Scientist: The target is a DUF2948 domain-containing protein from Alphaproteobacteria: MVNKIKNKKINDNNYFPLKLRAEDDKDLEVLSECLFESVCLEREMKFLKEEKTFLMCFDRFTWEISGLSSEKLLQVQCILQVDYVNSVLADGLFKSNVNPLYSLISIAYSEKYLIFSFDRGAALTLEISKLRLFIEDIGNPIWPATVPSRKKGISI
The starting design is a 73-residue minibinder: MYIATIRVLEGGEIYPLPMPVDNEDDFNALKATDDIDELIDLLREIAPDDDDLVEVLSNFDDDDDYRINFVEF

Predicted starting complex, target first:
Amino acid sequence: MVNKIKNKKINDNNYFPLKLRAEDDKDLEVLSECLFESVCLEREMKFLKEEKTFLMCFDRFTWEISGLSSEKLLQVQCILQVDYVNSVLADGLFKSNVNPLYSLISIAYSEKYLIFSFDRGAALTLEISKLRLFIEDIGNPIWPATVPSRKKGISI
Amino acid sequence: MYIATIRVLEGGEIYPLPMPVDNEDDFNALKATDDIDELIDLLREIAPDDDDLVEVLSNFDDDDDYRINFVEF
């Protein structure tokens, strides 16, 4: 392993890695707020059909420690696991001639559908038999490559 | 579930992510690897059908870097 990754570490005493298990609507609301405008790539999405598991990587903003100050906002990679997934329907994603990089707007759950809504009207609809998600920050936070929108009034 | 994520930082290529790992021994072996040649050898043993990742990693030069992260859910 090349040690260059360790040299990119940002020392922020207020940062505490996200680790959340979401099993109800309140947990999901918190998770959706933590992932607002997080960046994901189509190549970092994987449906494990045999395990009924959907995996996604995000580069999320650290909304929970920055408050409303964009000057303190960092970006950190995280992994999301969705359990009990029977099927995945993609709309506006996985097209060979478009930008494969998407910004997450929201995660919503109704009856048996977990819906990830992205910018440009793209969406992933997961048919689930039970609500259970895990998310964990991985690696170290860095200065953001993209400045997020602050006008939506999102609070964590 | 044991999950490994690998990003190649030059060129922005990401292959394949996320990667499930079947058992704890393989997961711990991946975590202990600190050399890209050893990582490639181990990946050929653990995920023999994942040729895309091995091909990407084997094309590193001295200025390339990669980031591998591990999580257990």
Where do they meet?

Colleague: The binder's strands cover target L55, I79 and I138, and binder R7 forms salt bridges with target E44 and D59. Every structure and every change in binding here is computed, not measured.

Scientist: Binder I14 touches target L41, and binder V71 touches target I79 and E136. Is I14F+V71S harmful or helpful?

Colleague: Very harmful, in the prediction. No reliable pose emerges. Serine may be too polar for that patch, though either substitution could be responsible.

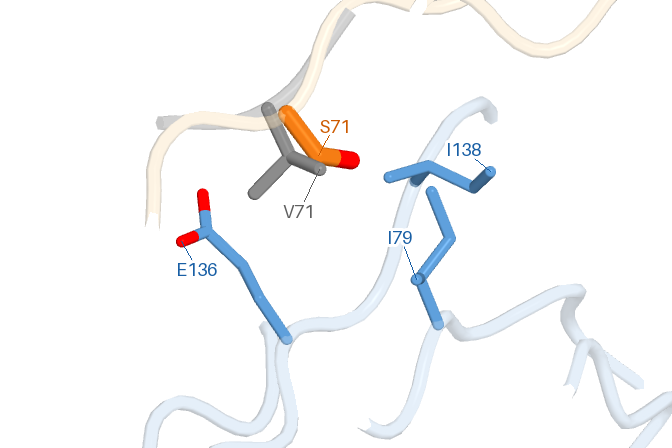
V71S overlaid on the earlier pose, with the old side chain gray, the new orange, and target I79, E136 and I138 blue. Each close-up shows one of several predicted models, with close polar atoms joined by dashes; only those that persist from model to model count as bonds in the text.

Scientist: Binder P18 rests on target E44, L55 and C57, while binder R67 grazes target Q77. Does P18I+R67N damage the interface?

Colleague: No, predicted binding improves greatly, and this mutant becomes the working design. I18 meets target E44, L55 and M56, with a backbone hydrogen bond to target K46. N67 only brushes the target, so isoleucine's packing probably matters more.

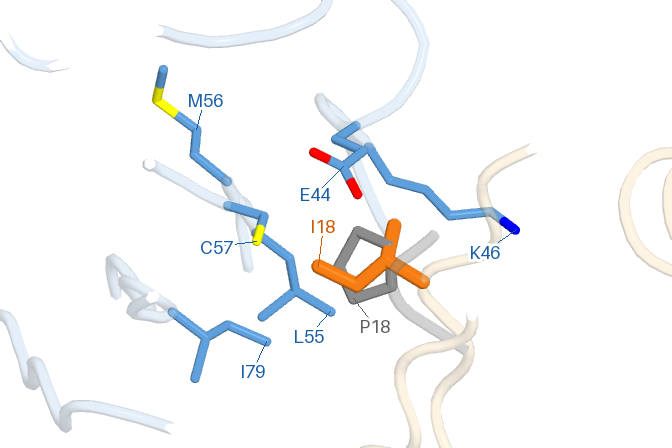
P18I beside target E44, K46, L55 and M56.

Scientist: Binder E55 pairs with target R43, and binder D64 has no stable contact. If I introduce E55F+D64K, does binding go down?

Colleague: No, it is predicted to hold steady, and the working design stays. The salt bridge goes, while K64 gains a backbone hydrogen bond to target K6, possibly compensating.

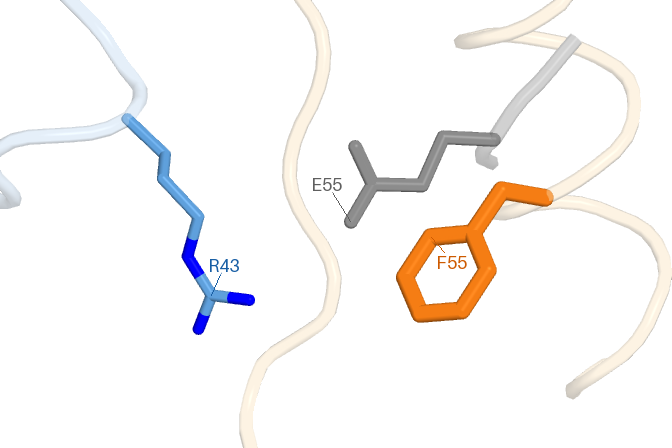
E55F beside target R43.

Scientist: Binder D52 pairs with target K46, and binder N69 touches target I138. Does D52S+N69L hurt or help?

Colleague: It is predicted to hurt badly, leaving no dependable pose. Losing the salt bridge or the polar amide could explain that.

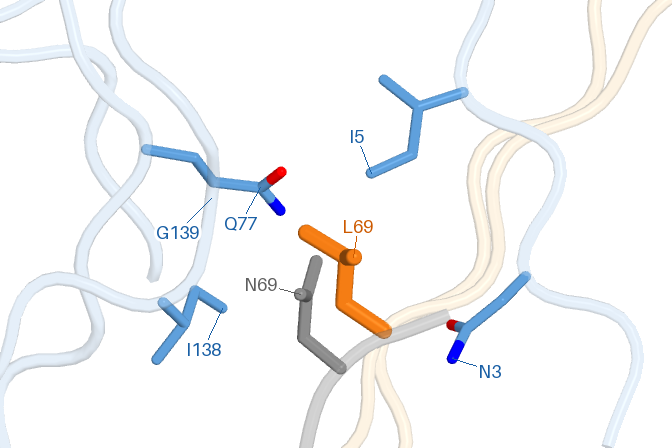
N69L near target Q77, I138 and G139.

Scientist: Would I18P+F73L damage the interface? Binder I18 sits on target E44, L55 and M56, and binder F73 spans target I79, Q81 and F134 through E136.

Colleague: Yes, modelled binding suffers greatly. Proline trades target M56 for C57, and leucine keeps only target I79 and Q81. I suspect the proline, given the earlier gain when it is replaced.

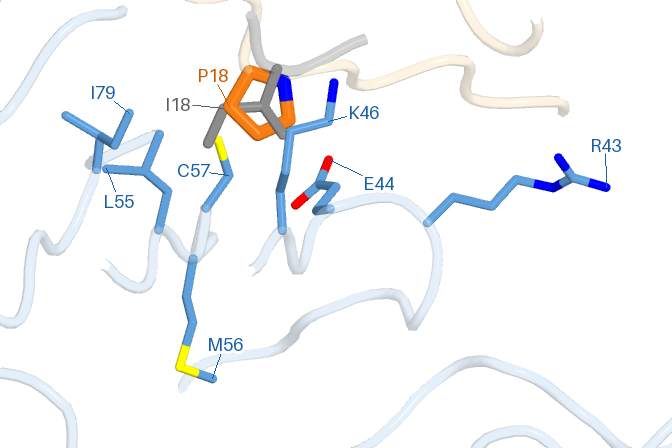
I18P beside target E44, L55, M56 and C57.

Scientist: With I18D+D65P, does binding drop? It changes that same isoleucine and binder D65, which lacks a stable contact.

Colleague: Yes, predicted binding drops sharply, with no trustworthy pose. Burying a charge near target L55 and the acidic E44 is probably costly.

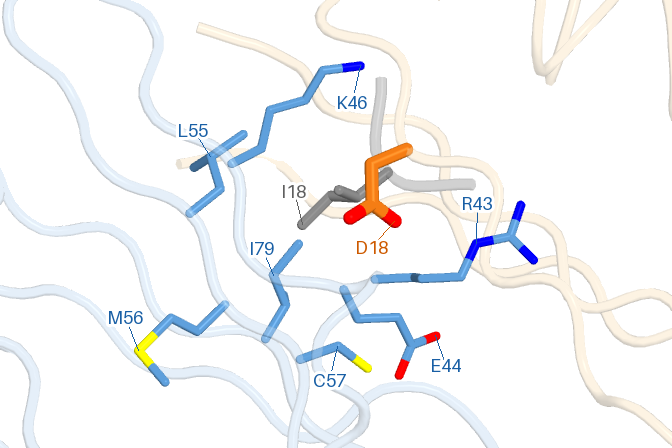
I18D overlaid on the earlier pose, near target E44, K46 and L55.

Scientist: Binder I68 has no lasting contact, and binder F73 still reaches from target I79 to E136. Is I68V+F73L harmful or helpful?

Colleague: Helpful, by prediction, and this becomes the working design. V68 makes a backbone hydrogen bond to target N3, L73 touches target I79 and Q81, and binder R7 and I14 gain contacts with the target's C-terminal tail. The smaller side chains may let the binder settle better.

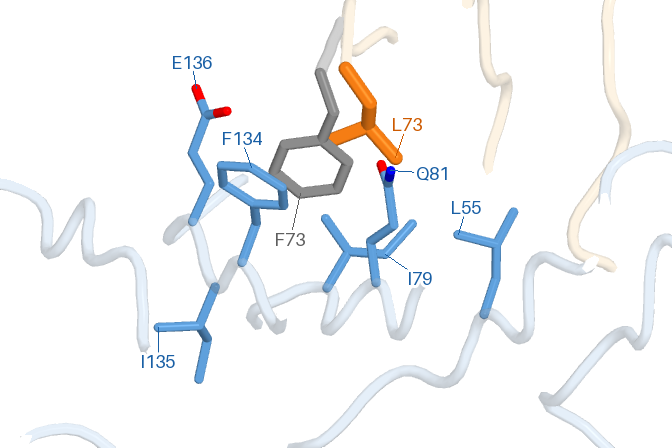
F73L beside target I79, Q81 and F134.

Scientist: Can you tell me whether R44I+L73F damages the interface? Binder R44 has no stable contact, and binder L73 touches target I79 and Q81.

Colleague: Yes, binding is expected to suffer. I44 makes no lasting contact, while F73 regains target F134 through E136. Broader contact is apparently no advantage here, although R44I could carry the cost.

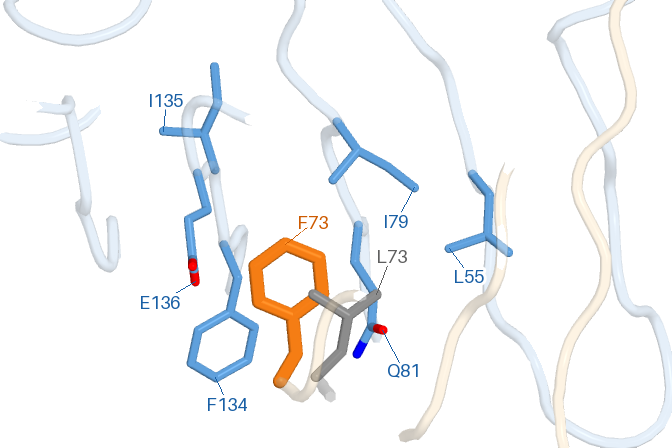
L73F beside target I79, Q81 and F134.

Scientist: Binder L39 grazes target V2, and binder V71 rests on target I79 and I138. Does binding fall with L39I+V71A?

Colleague: Yes, steeply in the model. The pose shifts, I39 has no stable contact, and A71 only skims its patch. Alanine is probably too small to fill it.

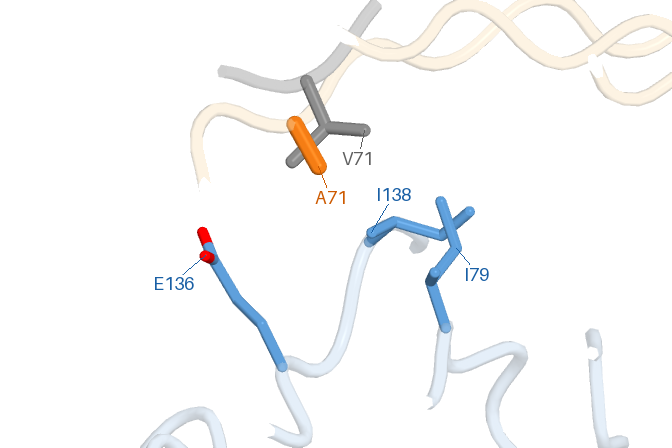
V71A beside target I79, E136 and I138.

Scientist: Binder P16 touches target L41, R43 and E44, and binder I18 covers target E44 through K46 and L55 through C57. Is P16T+I18S harmful or helpful?

Colleague: Very harmful, computationally, with no convincing pose. Serine likely gives up hydrophobic packing, and threonine may loosen a backbone that proline restrains.

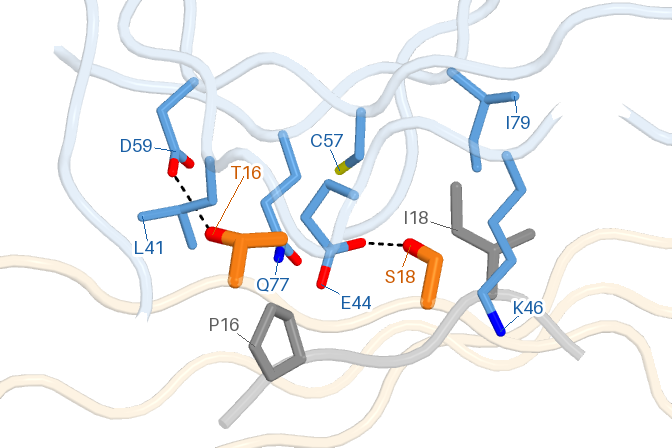
I18S and P16T near target L41, E44, K46 and C57.

Scientist: Does R7Y+L73I damage the interface? Besides its salt bridges, binder R7 touches target Q77 and I156 and hydrogen-bonds to the target S155 backbone. Binder L73 meets target I79 and Q81.

Colleague: Yes, predicted binding suffers heavily. Y7 hydrogen-bonds to target E44, and I73 adds target F134. Losing the charge that pairs with both acids is the likelier cause.

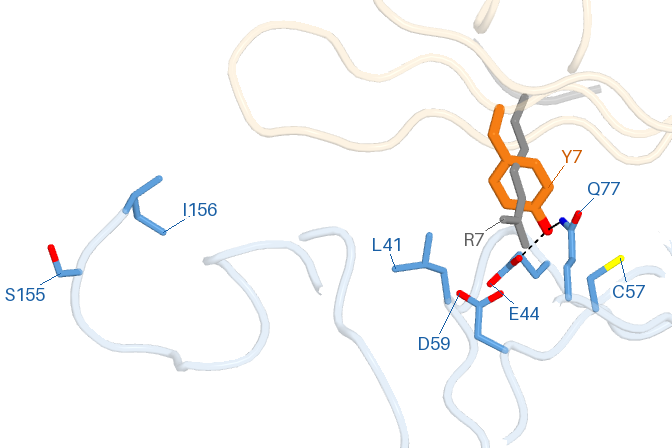
R7Y near target E44, D59 and S155.

Scientist: If I introduce P16E+L73M, does binding go down? That replaces the proline on target L41, R43 and E44, and the same leucine.

Colleague: Yes, computed binding falls a long way. E16 keeps those neighbours and M73 adds target F134, but binder I14 loses target L41 and I156. Glutamate may lack the rigidity that positions this strand.

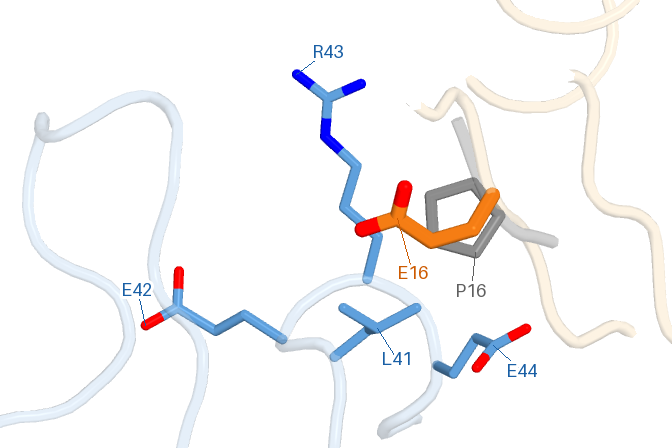
P16E beside target L41, R43 and E44.

Scientist: Binder R7 pairs with target E44 and D59, while binder N69 hydrogen-bonds to target Q77 and touches target I138. Does R7D+N69R help or harm?

Colleague: The predicted harm is large. In a different pose, D7 hydrogen-bonds to target Q81 near the like-charged target D83, and R69 pairs with target E51. The original acidic site probably repels aspartate.

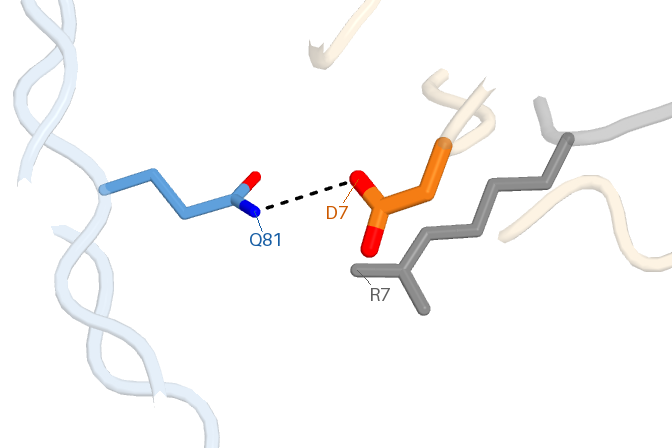
R7D near target Q81, with the old binder overlaid on the new pose.

Scientist: Would M1Y+R7Y damage the interface? Binder M1 lies against target L48 and T53, and the arginine holds those same salt bridges.

Colleague: Yes, binding is expected to suffer severely, and no reliable pose appears. That fits a need for arginine's charge, though the bulkier Y1 may contribute.

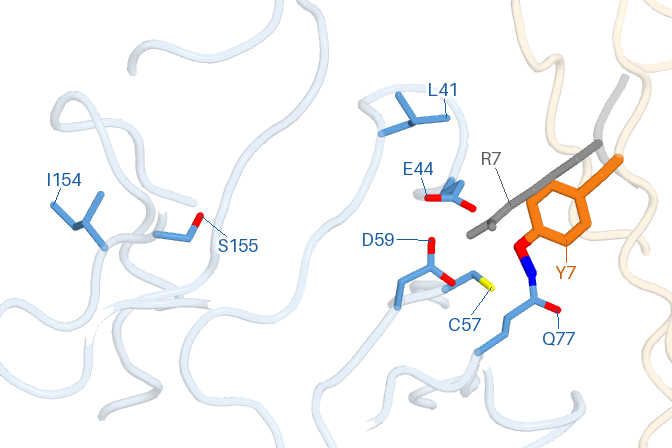
R7Y near target E44, D59 and Q77.

Scientist: Binder D35 has no stable contact, and binder I36 just brushes target V2. Does D35N+I36L lower binding?

Colleague: Yes, greatly in the prediction. Neither new residue holds a contact, the pose shifts, and binder R7 and I14 lose contacts with the target's tail. The local contacts don't explain why.

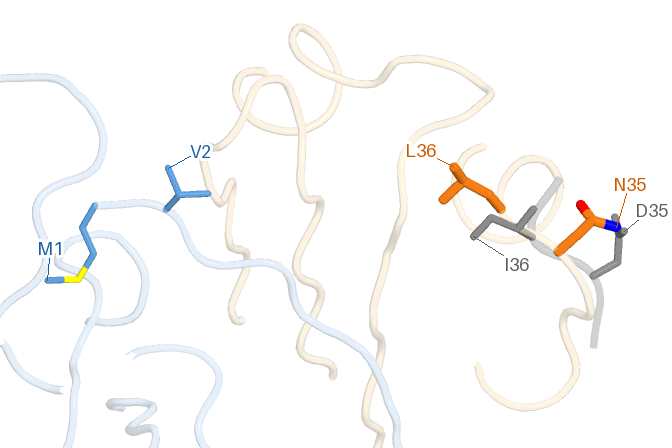
I36L and D35N with target M1 and V2.

Scientist: Binder V8 has no lasting contact, while binder V71 covers target I79 and I138. Is V8M+V71H harmful or helpful?

Colleague: Very harmful, as modelled. M8 gains no stable contact, and H71 keeps target I138 but loses I79. A polar ring probably fits poorly between those isoleucines.

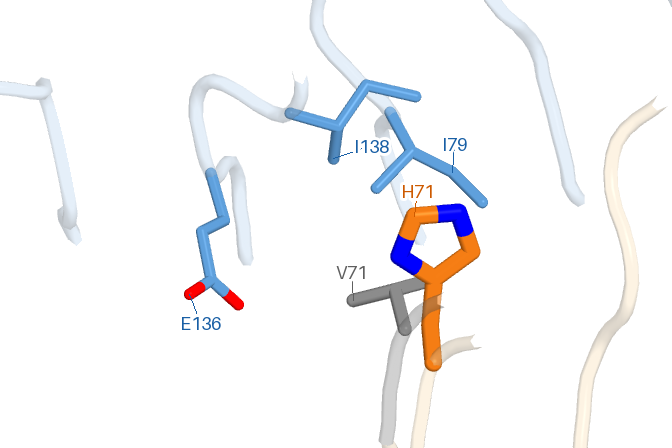
V71H beside target I79, E136 and I138.

Scientist: Does P16H+D63Y damage the interface? Binder P16 sits on target L41, R43 and E44, and binder D63 has a backbone hydrogen bond to target K4.

Colleague: Yes, predicted binding suffers badly. The pose shifts, H16 keeps proline's neighbours, and Y63 loses the hydrogen bond. Proline's shape may again matter, but the substitutions cannot be separated.

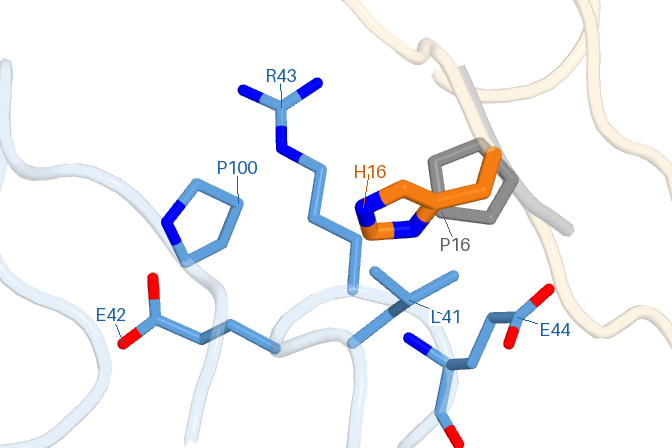
P16H beside target L41, R43 and E44.

Scientist: Which design comes out best?

Colleague: The one carrying P18I+R67N+I68V+F73L, predicted to bind far better than the start, with a confidently modelled interface: MYIATIRVLEGGEIYPLIMPVDNEDDFNALKATDDIDELIDLLREIAPDDDDLVEVLSNFDDDDDYNVNFVEL

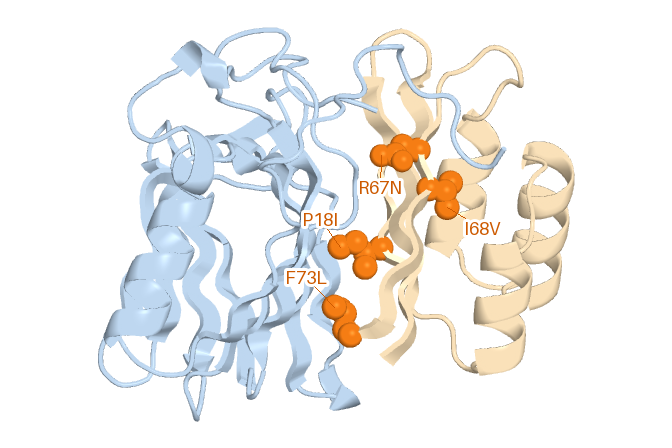
The final complex, with the target pale blue, the binder pale orange and the substituted side chains as orange spheres.

Scientist: So what does this target want from a binder?

Colleague: Every mutant combines substitutions, so individual preferences are inferences. The predictions favor arginine at binder position 7 against target E44 and D59, proline at 16 by target L41, and isoleucine at 18 over target L55 through C57. They favor valine at binder position 71 against target I79 and I138, and leucine at 73, though that case is less clear. Around this core, they support keeping binder D52 paired with target K46 and binder N69 with target Q77.

They argue against removing or reversing the charge at binder position 7, replacing the proline at 16, putting proline or polar residues at 18, and using tiny or polar side chains at 71.